User: What stands out on this target is a phenylalanine held out on a loop, between an arginine and an aspartate, close to a mostly greasy helix near the C-terminus. What is the protein, and what is set against it?

Model: It is riboflavin synthase from a Bacteroidia bacterium, an enzyme that makes vitamin B2. The binder is a 63-residue minibinder that lays two helices over that surface. Every structure and every ranking here is computed, not measured, so any binding effect remains a prediction until experiments test it.

Target sequence: MFTGIVEAAGTVISATQNLSNIEFEIESVLSPELKIDQSLSHNGICLTVTKITGKHHFVTAISETIGRTDIASWKPGSKINLERCMPANGRFDGHIVQGHVDTKGICTKVTDDNGSKRFHFTYQSKDITVEKGSITVNGVSLTVVDSLPGEFSVAVIPYTLENTGFAQLKTGDYVNLEFDIIGKYIAALVKK
Starting binder: QFDGFDTDDPFIREILRRLEKFLEKLLEEIRHELGHGSPAWMRRVRRQLYRRAERVLRQFLAQ

A model of the two together, with the target as the first chain:
Amino acid sequence: MFTGIVEAAGTVISATQNLSNIEFEIESVLSPELKIDQSLSHNGICLTVTKITGKHHFVTAISETIGRTDIASWKPGSKINLERCMPANGRFDGHIVQGHVDTKGICTKVTDDNGSKRFHFTYQSKDITVEKGSITVNGVSLTVVDSLPGEFSVAVIPYTLENTGFAQLKTGDYVNLEFDIIGKYIAALVKK
Amino acid sequence: QFDGFDTDDPFIREILRRLEKFLEKLLEEIRHELGHGSPAWMRRVRRQLYRRAERVLRQFLAQ
């Protein structure tokens, strides 16, 4: 379980295809502190560490993950948002994030917003956002500004831009979306 | 606990009952995953979850 508060940005060093799987090598300040068989969030994708070498750790994506997430677009130089699982008695500074990507979204517009940046996204599912509610975008807990069926926007402050992959996010890029589990449950209750 | 809903409506009452059951189950999962958080911390988390759930439910019902 995660909070959507990114601890560090990692960098993809290599991606190696093995049949239907892809092994990723990630460099980060967190990597030496990890353990084999530990899971952590990578752009909101919960992946298990299989190997650690110096400042690098390795994870494997299976075909379902490759199809459901942005991970197929990761290449050497890609910035990946990292968060370890919450410790015992941890603080909830964001919202409840399971680390289960619901769907991909597409960035459709990026504009300046009074010192922050406004990012607009579309997605192809019946999941919903709620204005002033929470959503996780590439593992980052953000507040929804605009909300319409199949689309939403978020405002990202400079601190978040500087410490995540959002600084490199542009129109046409895929992102990983995880909708608020409370919102998902309420939507199911009300629709019937 | 929720305020400001039409509890005379059986549909609303059932939604609130199921939502409360879901939130209490989620709180128990949080308590287990994060170990033994203090009683004060758990009360804060409970309040945060209920406030967020209430806000989201109002948005759905207003549409």

User: So the phenylalanine is target Phe92. Which binder residues surround it?

Model: Trp41 and Val45 on binder helix 2 touch it, as does Ile30 on helix 1. Further along, binder Leu19, Phe22 and Leu23 cover target Ile182, Tyr185 and Ile186 on the C-terminal helix, while binder Glu33 hydrogen-bonds to the backbone of target Met1.

User: Take a mutant with Leu19→Met and Leu34→Met on helix 1, plus Arg55→Gln on helix 2. Leu19 sits on target Ile186, Leu34 on target Met86, and Arg55 is at the edge near Lys132. What happens?

Model: It ranks worse, so the start remains the running best. Met19 keeps Ile186, and Met34 even adds Pro87 and Ala88, but Gln55 has no steady contact and Phe11 loses target Lys192. The contacts don't single out a culprit among the three.

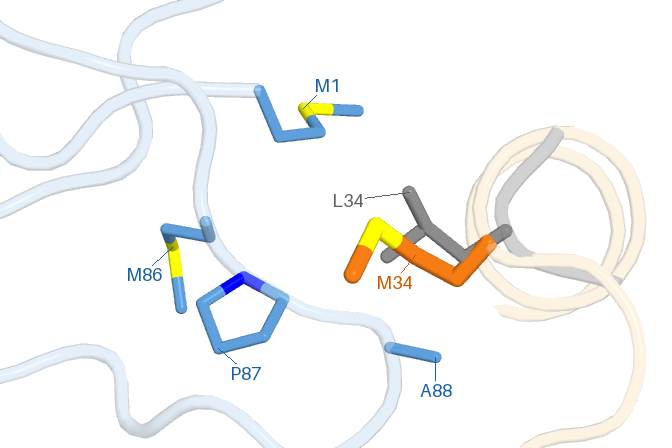
Binder Leu34→Met near target Met86, Pro87 and Ala88, with the old side chain gray, the new one orange and the target blue. Dashes in these pictures mark polar contacts in a single prediction; the text goes by what most predictions agree on, which may be fewer bonds.

User: Now Ile15→Leu on helix 1, with Leu49→Phe and Phe60→Tyr on helix 2. Those side chains meet target Val190, Ile96, and the Ile128, Ile186 and Ala187 patch.

Model: This mutant is also predicted to be deleterious, and the start stands. Leu15 shifts from Val190 to Leu189, Phe49 gains Phe92 and Ile182, and Tyr60 keeps its patch and adds Val190. Phe11 loses Lys192 and Leu26 loses Ile181. Tyr60 may pay for placing a polar hydroxyl among greasy residues, but the mutations came together.

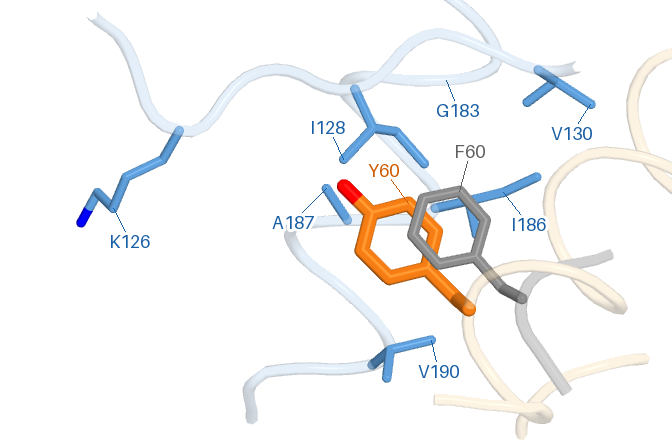
Binder Phe60→Tyr beside target Ile128, Ile186, Ala187 and Val190.

User: Next, three on helix 1: Arg18→Ile, Leu19→Gly and Glu33→Met. Before the change, Arg18 lies along target Leu189, Leu19 meets Ile186, and Glu33 holds the Met1 backbone.

Model: The modelled interface deteriorates badly, and the running best is unchanged. The placement is too uncertain to read new contacts. Plausibly, glycine leaves Ile186 uncovered and methionine cannot replace the charged side chain's hydrogen bond, but the shares can't be separated.

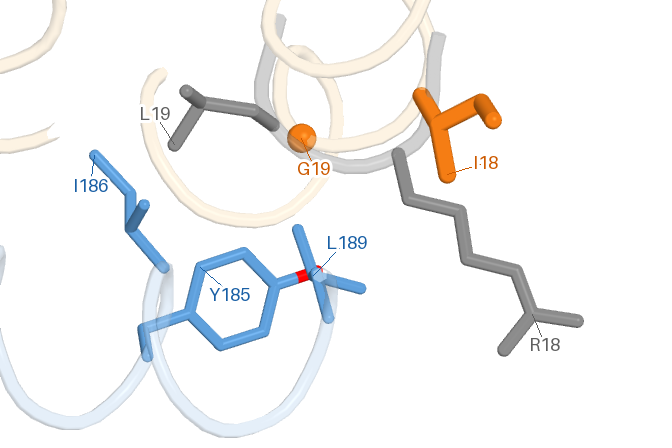
Binder Leu19→Gly and Arg18→Ile near target Tyr185, Ile186 and Leu189.

User: What about Glu33→Asp and Leu34→Val at the end of helix 1, with Gly37→Pro in the loop between the helices? Gly37 only grazes target Asn89.

Model: This one ranks better and becomes the running best, with all three mutations carried forward. Asp33 keeps both the contact and the hydrogen bond at Met1, Val34 moves from Met86 to Ala88, and Trp41 picks up Met86. A shorter acid evidently still serves here; which mutation brings the gain is unresolved.

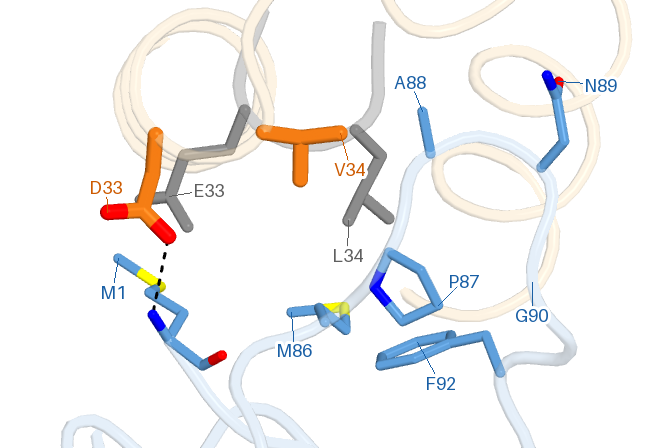
Binder Leu34→Val and Glu33→Asp near target Met1, Met86 and Ala88.

User: On that design, try Leu19→Lys alone, putting a charge where leucine covers target Ile186.

Model: It is predicted to be strongly deleterious, and the running best stays. No trustworthy placement comes out, so the new contacts are unknown. The likely reason is that a charged amine suits a greasy isoleucine poorly.

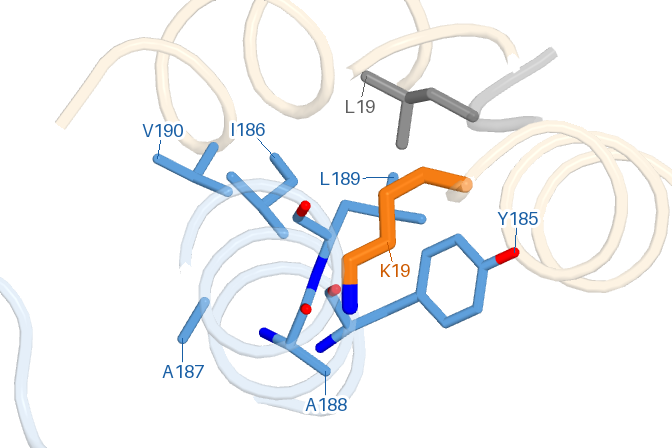
Binder Leu19→Lys near target Tyr185, Ile186 and Leu189.

User: Then keep position 19 greasy but make it aromatic: Leu19→Phe alone?

Model: That mutant ranks far worse too, and is not carried forward. Phe19 does reach Ile182, Tyr185 and Ile186, and the Arg18 backbone gains a hydrogen bond to Tyr185. Yet across the interface Trp41 loses Met86 and Leu49 loses Phe92. The larger ring may disturb how the helices sit, so more contact at one position need not help the whole.

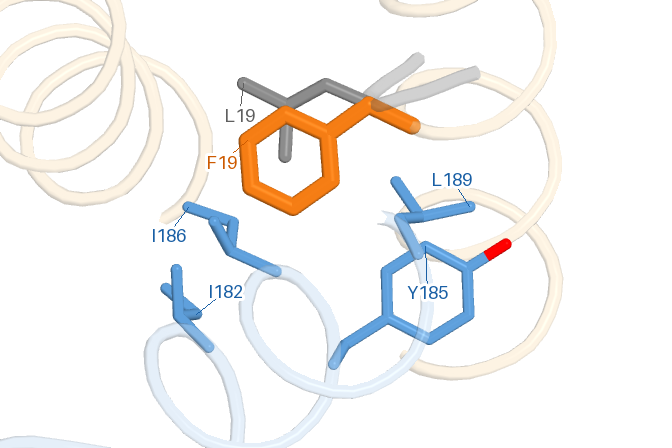
Binder Leu19→Phe against target Ile182, Tyr185 and Ile186.

User: Consider Val34→Tyr on helix 1, Ser38→Ile in the loop and Phe60→Tyr on helix 2. Val34 rests on target Ala88, Ser38 has no steady contact, and Phe60 spans Ile128, Val130, Ile186, Ala187 and Val190.

Model: The modelled interface deteriorates sharply, leaving the running best in place. Again the pose is unreliable, so no new contacts can be claimed. Tyr34 is much bulkier than valine, which may not suit the space by Ala88, but nothing isolates it from the other two.

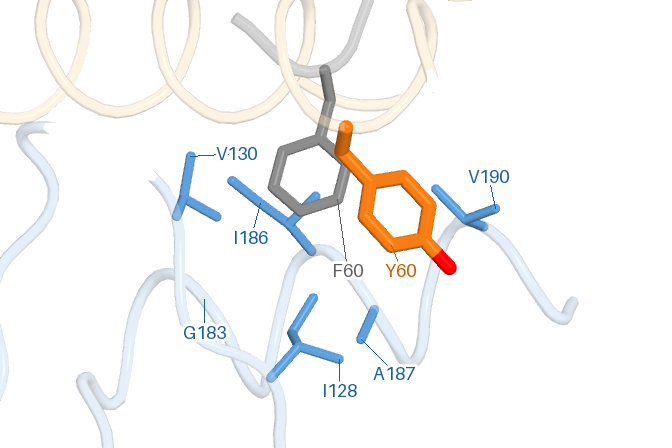
Binder Phe60→Tyr near target Val130, Ile186, Ala187 and Val190.

User: How does Ser38→Thr fare with Val45→Phe and Leu57→Trp on helix 2? Val45 touches target Phe92, and Leu57 touches Ile186.

Model: Far worse, by prediction, so the previous design is kept. Phe45 still meets Phe92, and Trp57 adds Val190, but Gln48 loses its hydrogen bond to the Phe92 backbone, and Ile30 and Leu49 lose contacts with Ile96 and Phe92. Two enlarged side chains could be crowding the helix, though the effects are pooled.

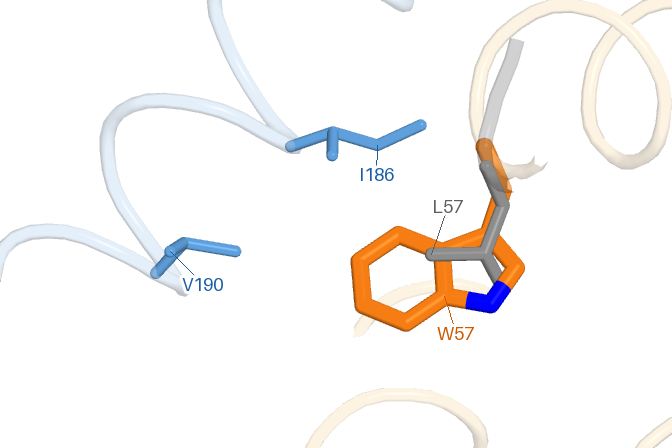
Binder Leu57→Trp against target Ile186 and Val190.

User: And Ala53→Gln, Gln59→Asp and Leu61→Arg, all on helix 2? Gln59 hydrogen-bonds to the backbone of target Glu131, while Ala53 and Leu61 lightly touch the C-terminal helix.

Model: This mutant is predicted to be highly deleterious, and the running best does not move. The binder is not placed reliably. One possible factor is charge: Asp59 would come near the acidic Glu131, and Arg61 would replace a greasy contact with Val190. Their separate effects are unknown.

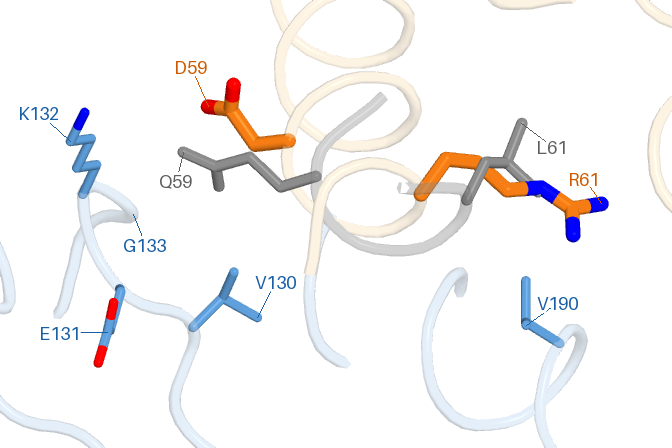
Binder Gln59→Asp and Leu61→Arg near target Val130, Glu131 and Val190.

User: Return to the loop with Ser38→Pro alone, right after Pro37. Does a residue without steady contact matter?

Model: Apparently so: it ranks far worse and is dropped. Pro38 only brushes Ala88, Phe22 gains Ile181, and Trp41 loses Met86. Proline is rigid, so it may alter the turn between the helices, but these modest contact changes don't fully explain so large a drop.

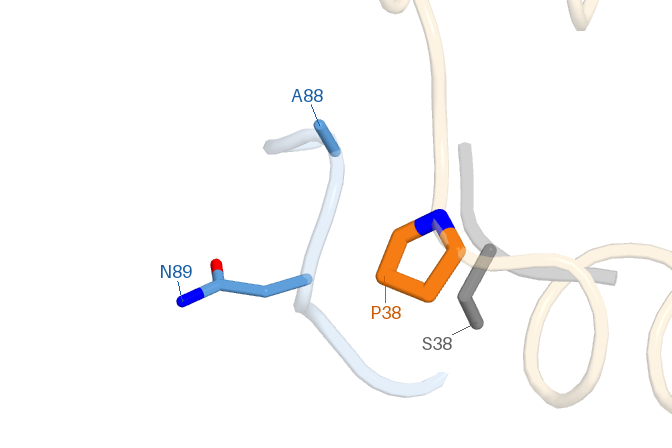
Binder Ser38→Pro in the loop near target Ala88 and Asn89.

User: What if Phe60→Leu is made alone, trading the aromatic ring for a smaller greasy side chain?

Model: It is predicted to be beneficial and becomes the running best. Leu60 keeps Val130, Ile186 and Ala187 while giving up Ile128 and Val190. A compact, wholly apolar side chain seems enough for this patch, despite touching less of it.

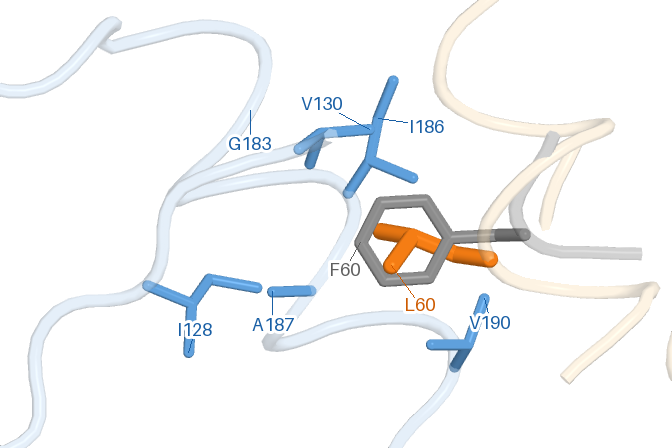
Binder Phe60→Leu near target Val130, Ile186 and Ala187.

User: Next door, Gln59→Thr alone would shorten a side chain that touches target Val130 and hydrogen-bonds to the Glu131 backbone.

Model: The mutant ranks better, and Thr59 is carried forward. The hydrogen bond goes, leaving a light touch on Glu131, while neighbouring Val56 gains Val130. The shorter side chain may give Val56 room, so the lost hydrogen bond looks dispensable.

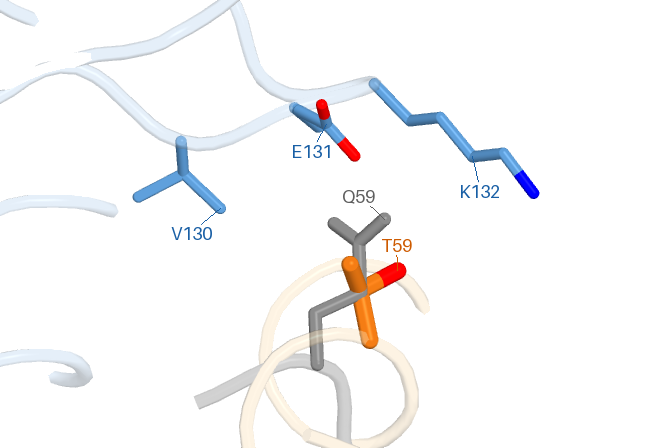
Binder Gln59→Thr near target Val130 and Glu131.

User: Does Arg55→Gln, now on its own, change anything at target Lys132?

Model: It is predicted to be neutral, so Arg55 stays. Gln55 forms a hydrogen bond to the Lys132 backbone where arginine had only a slight contact. Losing a positive charge beside a lysine is reasonable chemistry, but at this edge it brings no clear gain.

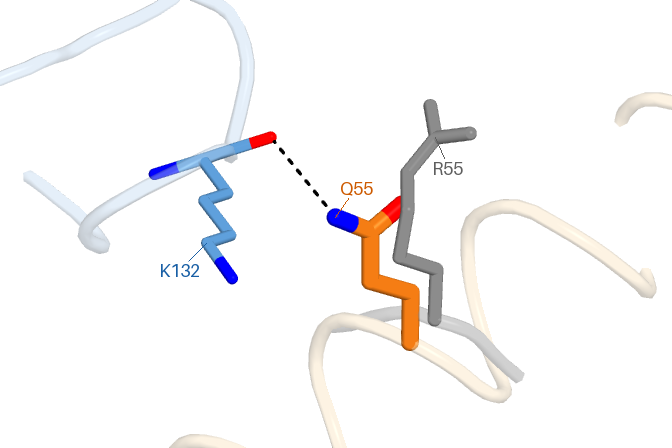
Binder Arg55→Gln beside target Lys132.

User: Try the largest aromatic at the Ile186 contact: Leu19→Trp alone.

Model: The prediction is strongly deleterious, and the running best holds. The pose is not dependable, so the new contacts stay unread. Tryptophan is probably too large here, in keeping with the result for phenylalanine.

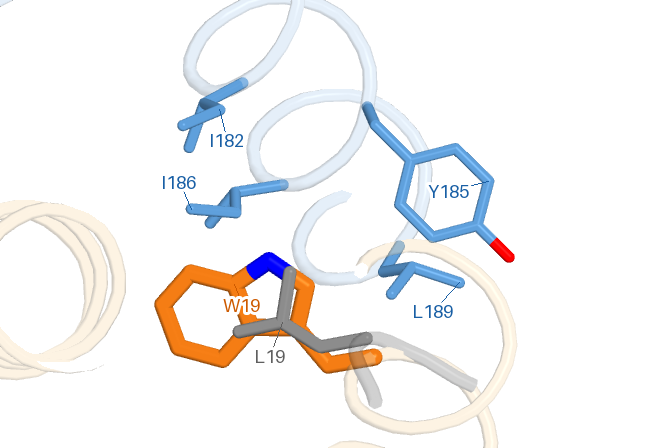
Binder Leu19→Trp near target Ile182, Tyr185 and Ile186.

User: Now Glu29→Leu on helix 1, with Arg44→Tyr and Val56→Thr on helix 2. Glu29 grazes target Met1, Arg44 hydrogen-bonds to the Gly90 backbone, and Val56 covers Val130 and Ile186.

Model: The modelled interface improves, and all three mutations enter the running best. Leu29 settles on Met1, Tyr44 meets Arg91 and Phe92 and hydrogen-bonds to the Phe92 backbone, and Thr56 keeps both its contacts. Ser38 loses its hydrogen bonds to Asn89, and Val45 loses Phe92. An aromatic beside Phe92 is a sensible match, but the gain belongs to the set.

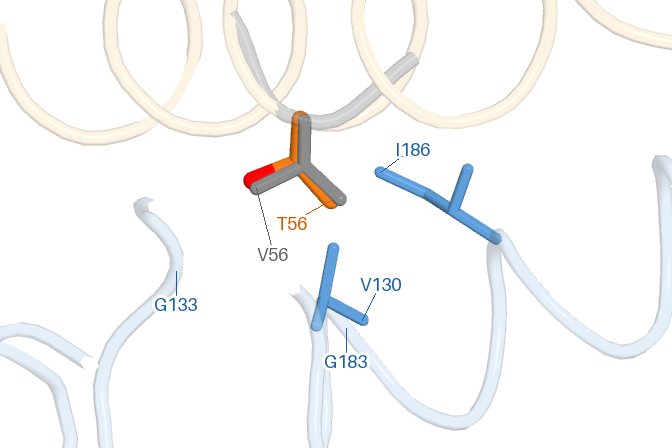
Binder Val56→Thr against target Val130 and Ile186.

User: Last, Phe11→Glu and Leu29→Gln on helix 1, plus Arg52→Ile on helix 2. Phe11 lies on target Val190 and Lys192, Leu29 on Met1, and Arg52 hydrogen-bonds to the Gly94 backbone.

Model: This mutant ranks worse, and the running best survives. Glu11 forms a salt bridge with Lys192 but leaves Val190, Gln29 barely reaches Met1, and Ile52 trades the Gly94 hydrogen bond for Phe92. Asp33 also loses its hydrogen bond to Met1. The new salt bridge apparently does not offset the combined losses.

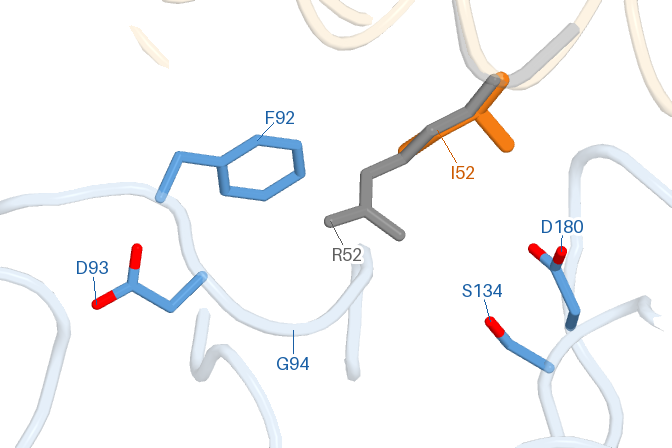
Binder Arg52→Ile near target Phe92 and Gly94.

User: Which design finishes on top?

Model: The one carrying Leu29, Asp33, Val34, Pro37, Tyr44, Thr56, Thr59 and Leu60. It ranks far better than the start, with a confidently modelled interface.

Final binder: QFDGFDTDDPFIREILRRLEKFLEKLLELIRHDVGHPSPAWMRYVRRQLYRRAERTLRTLLAQ

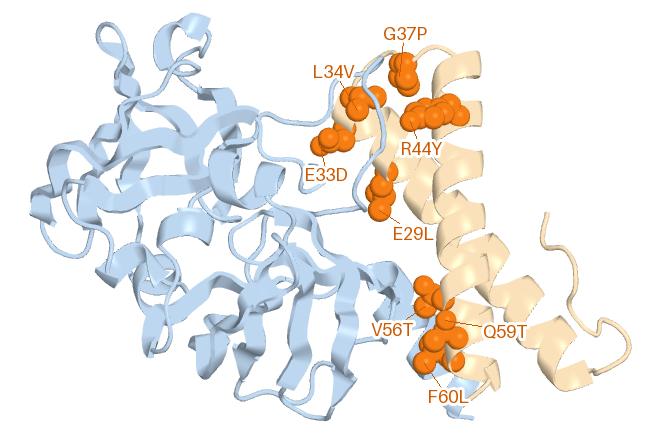
The whole final complex, with the target pale blue, the binder pale orange and the changed side chains as orange spheres.

User: What, then, does this target want from a binder?

Model: The predictions favor a greasy core against the C-terminal helix. Leucine at binder position 19, over target Ile186, is the clearest requirement: lysine, phenylalanine and tryptophan each rank far worse alone, and the mutants containing methionine or glycine there also lose ground. Around it, Phe22 and Leu23 cover Ile182. At position 60, leucine beats phenylalanine on its own, while both mutants containing tyrosine rank worse, so small and apolar looks best.

Around the target's Met1 and Phe92 loops, the favored design uses an acid at position 33 for the Met1 backbone, leucine at 29, a compact valine at 34, and aromatics at 41 and 44. The evidence for 29, 33, 34 and 44 comes from grouped mutations, so it is suggestive only. Arg52, which reaches the Gly94 backbone, seems worth keeping on similar terms.

At the edge, threonine suits position 59, and position 55 tolerates arginine or glutamine. What to avoid is charge or extra bulk at 19 and proline at 38. More tentatively, avoid large aromatics at 45 and 57 together, and an acid at 59 combined with arginine at 61. New contacts alone are a poor guide: several mutants gain them and still rank worse.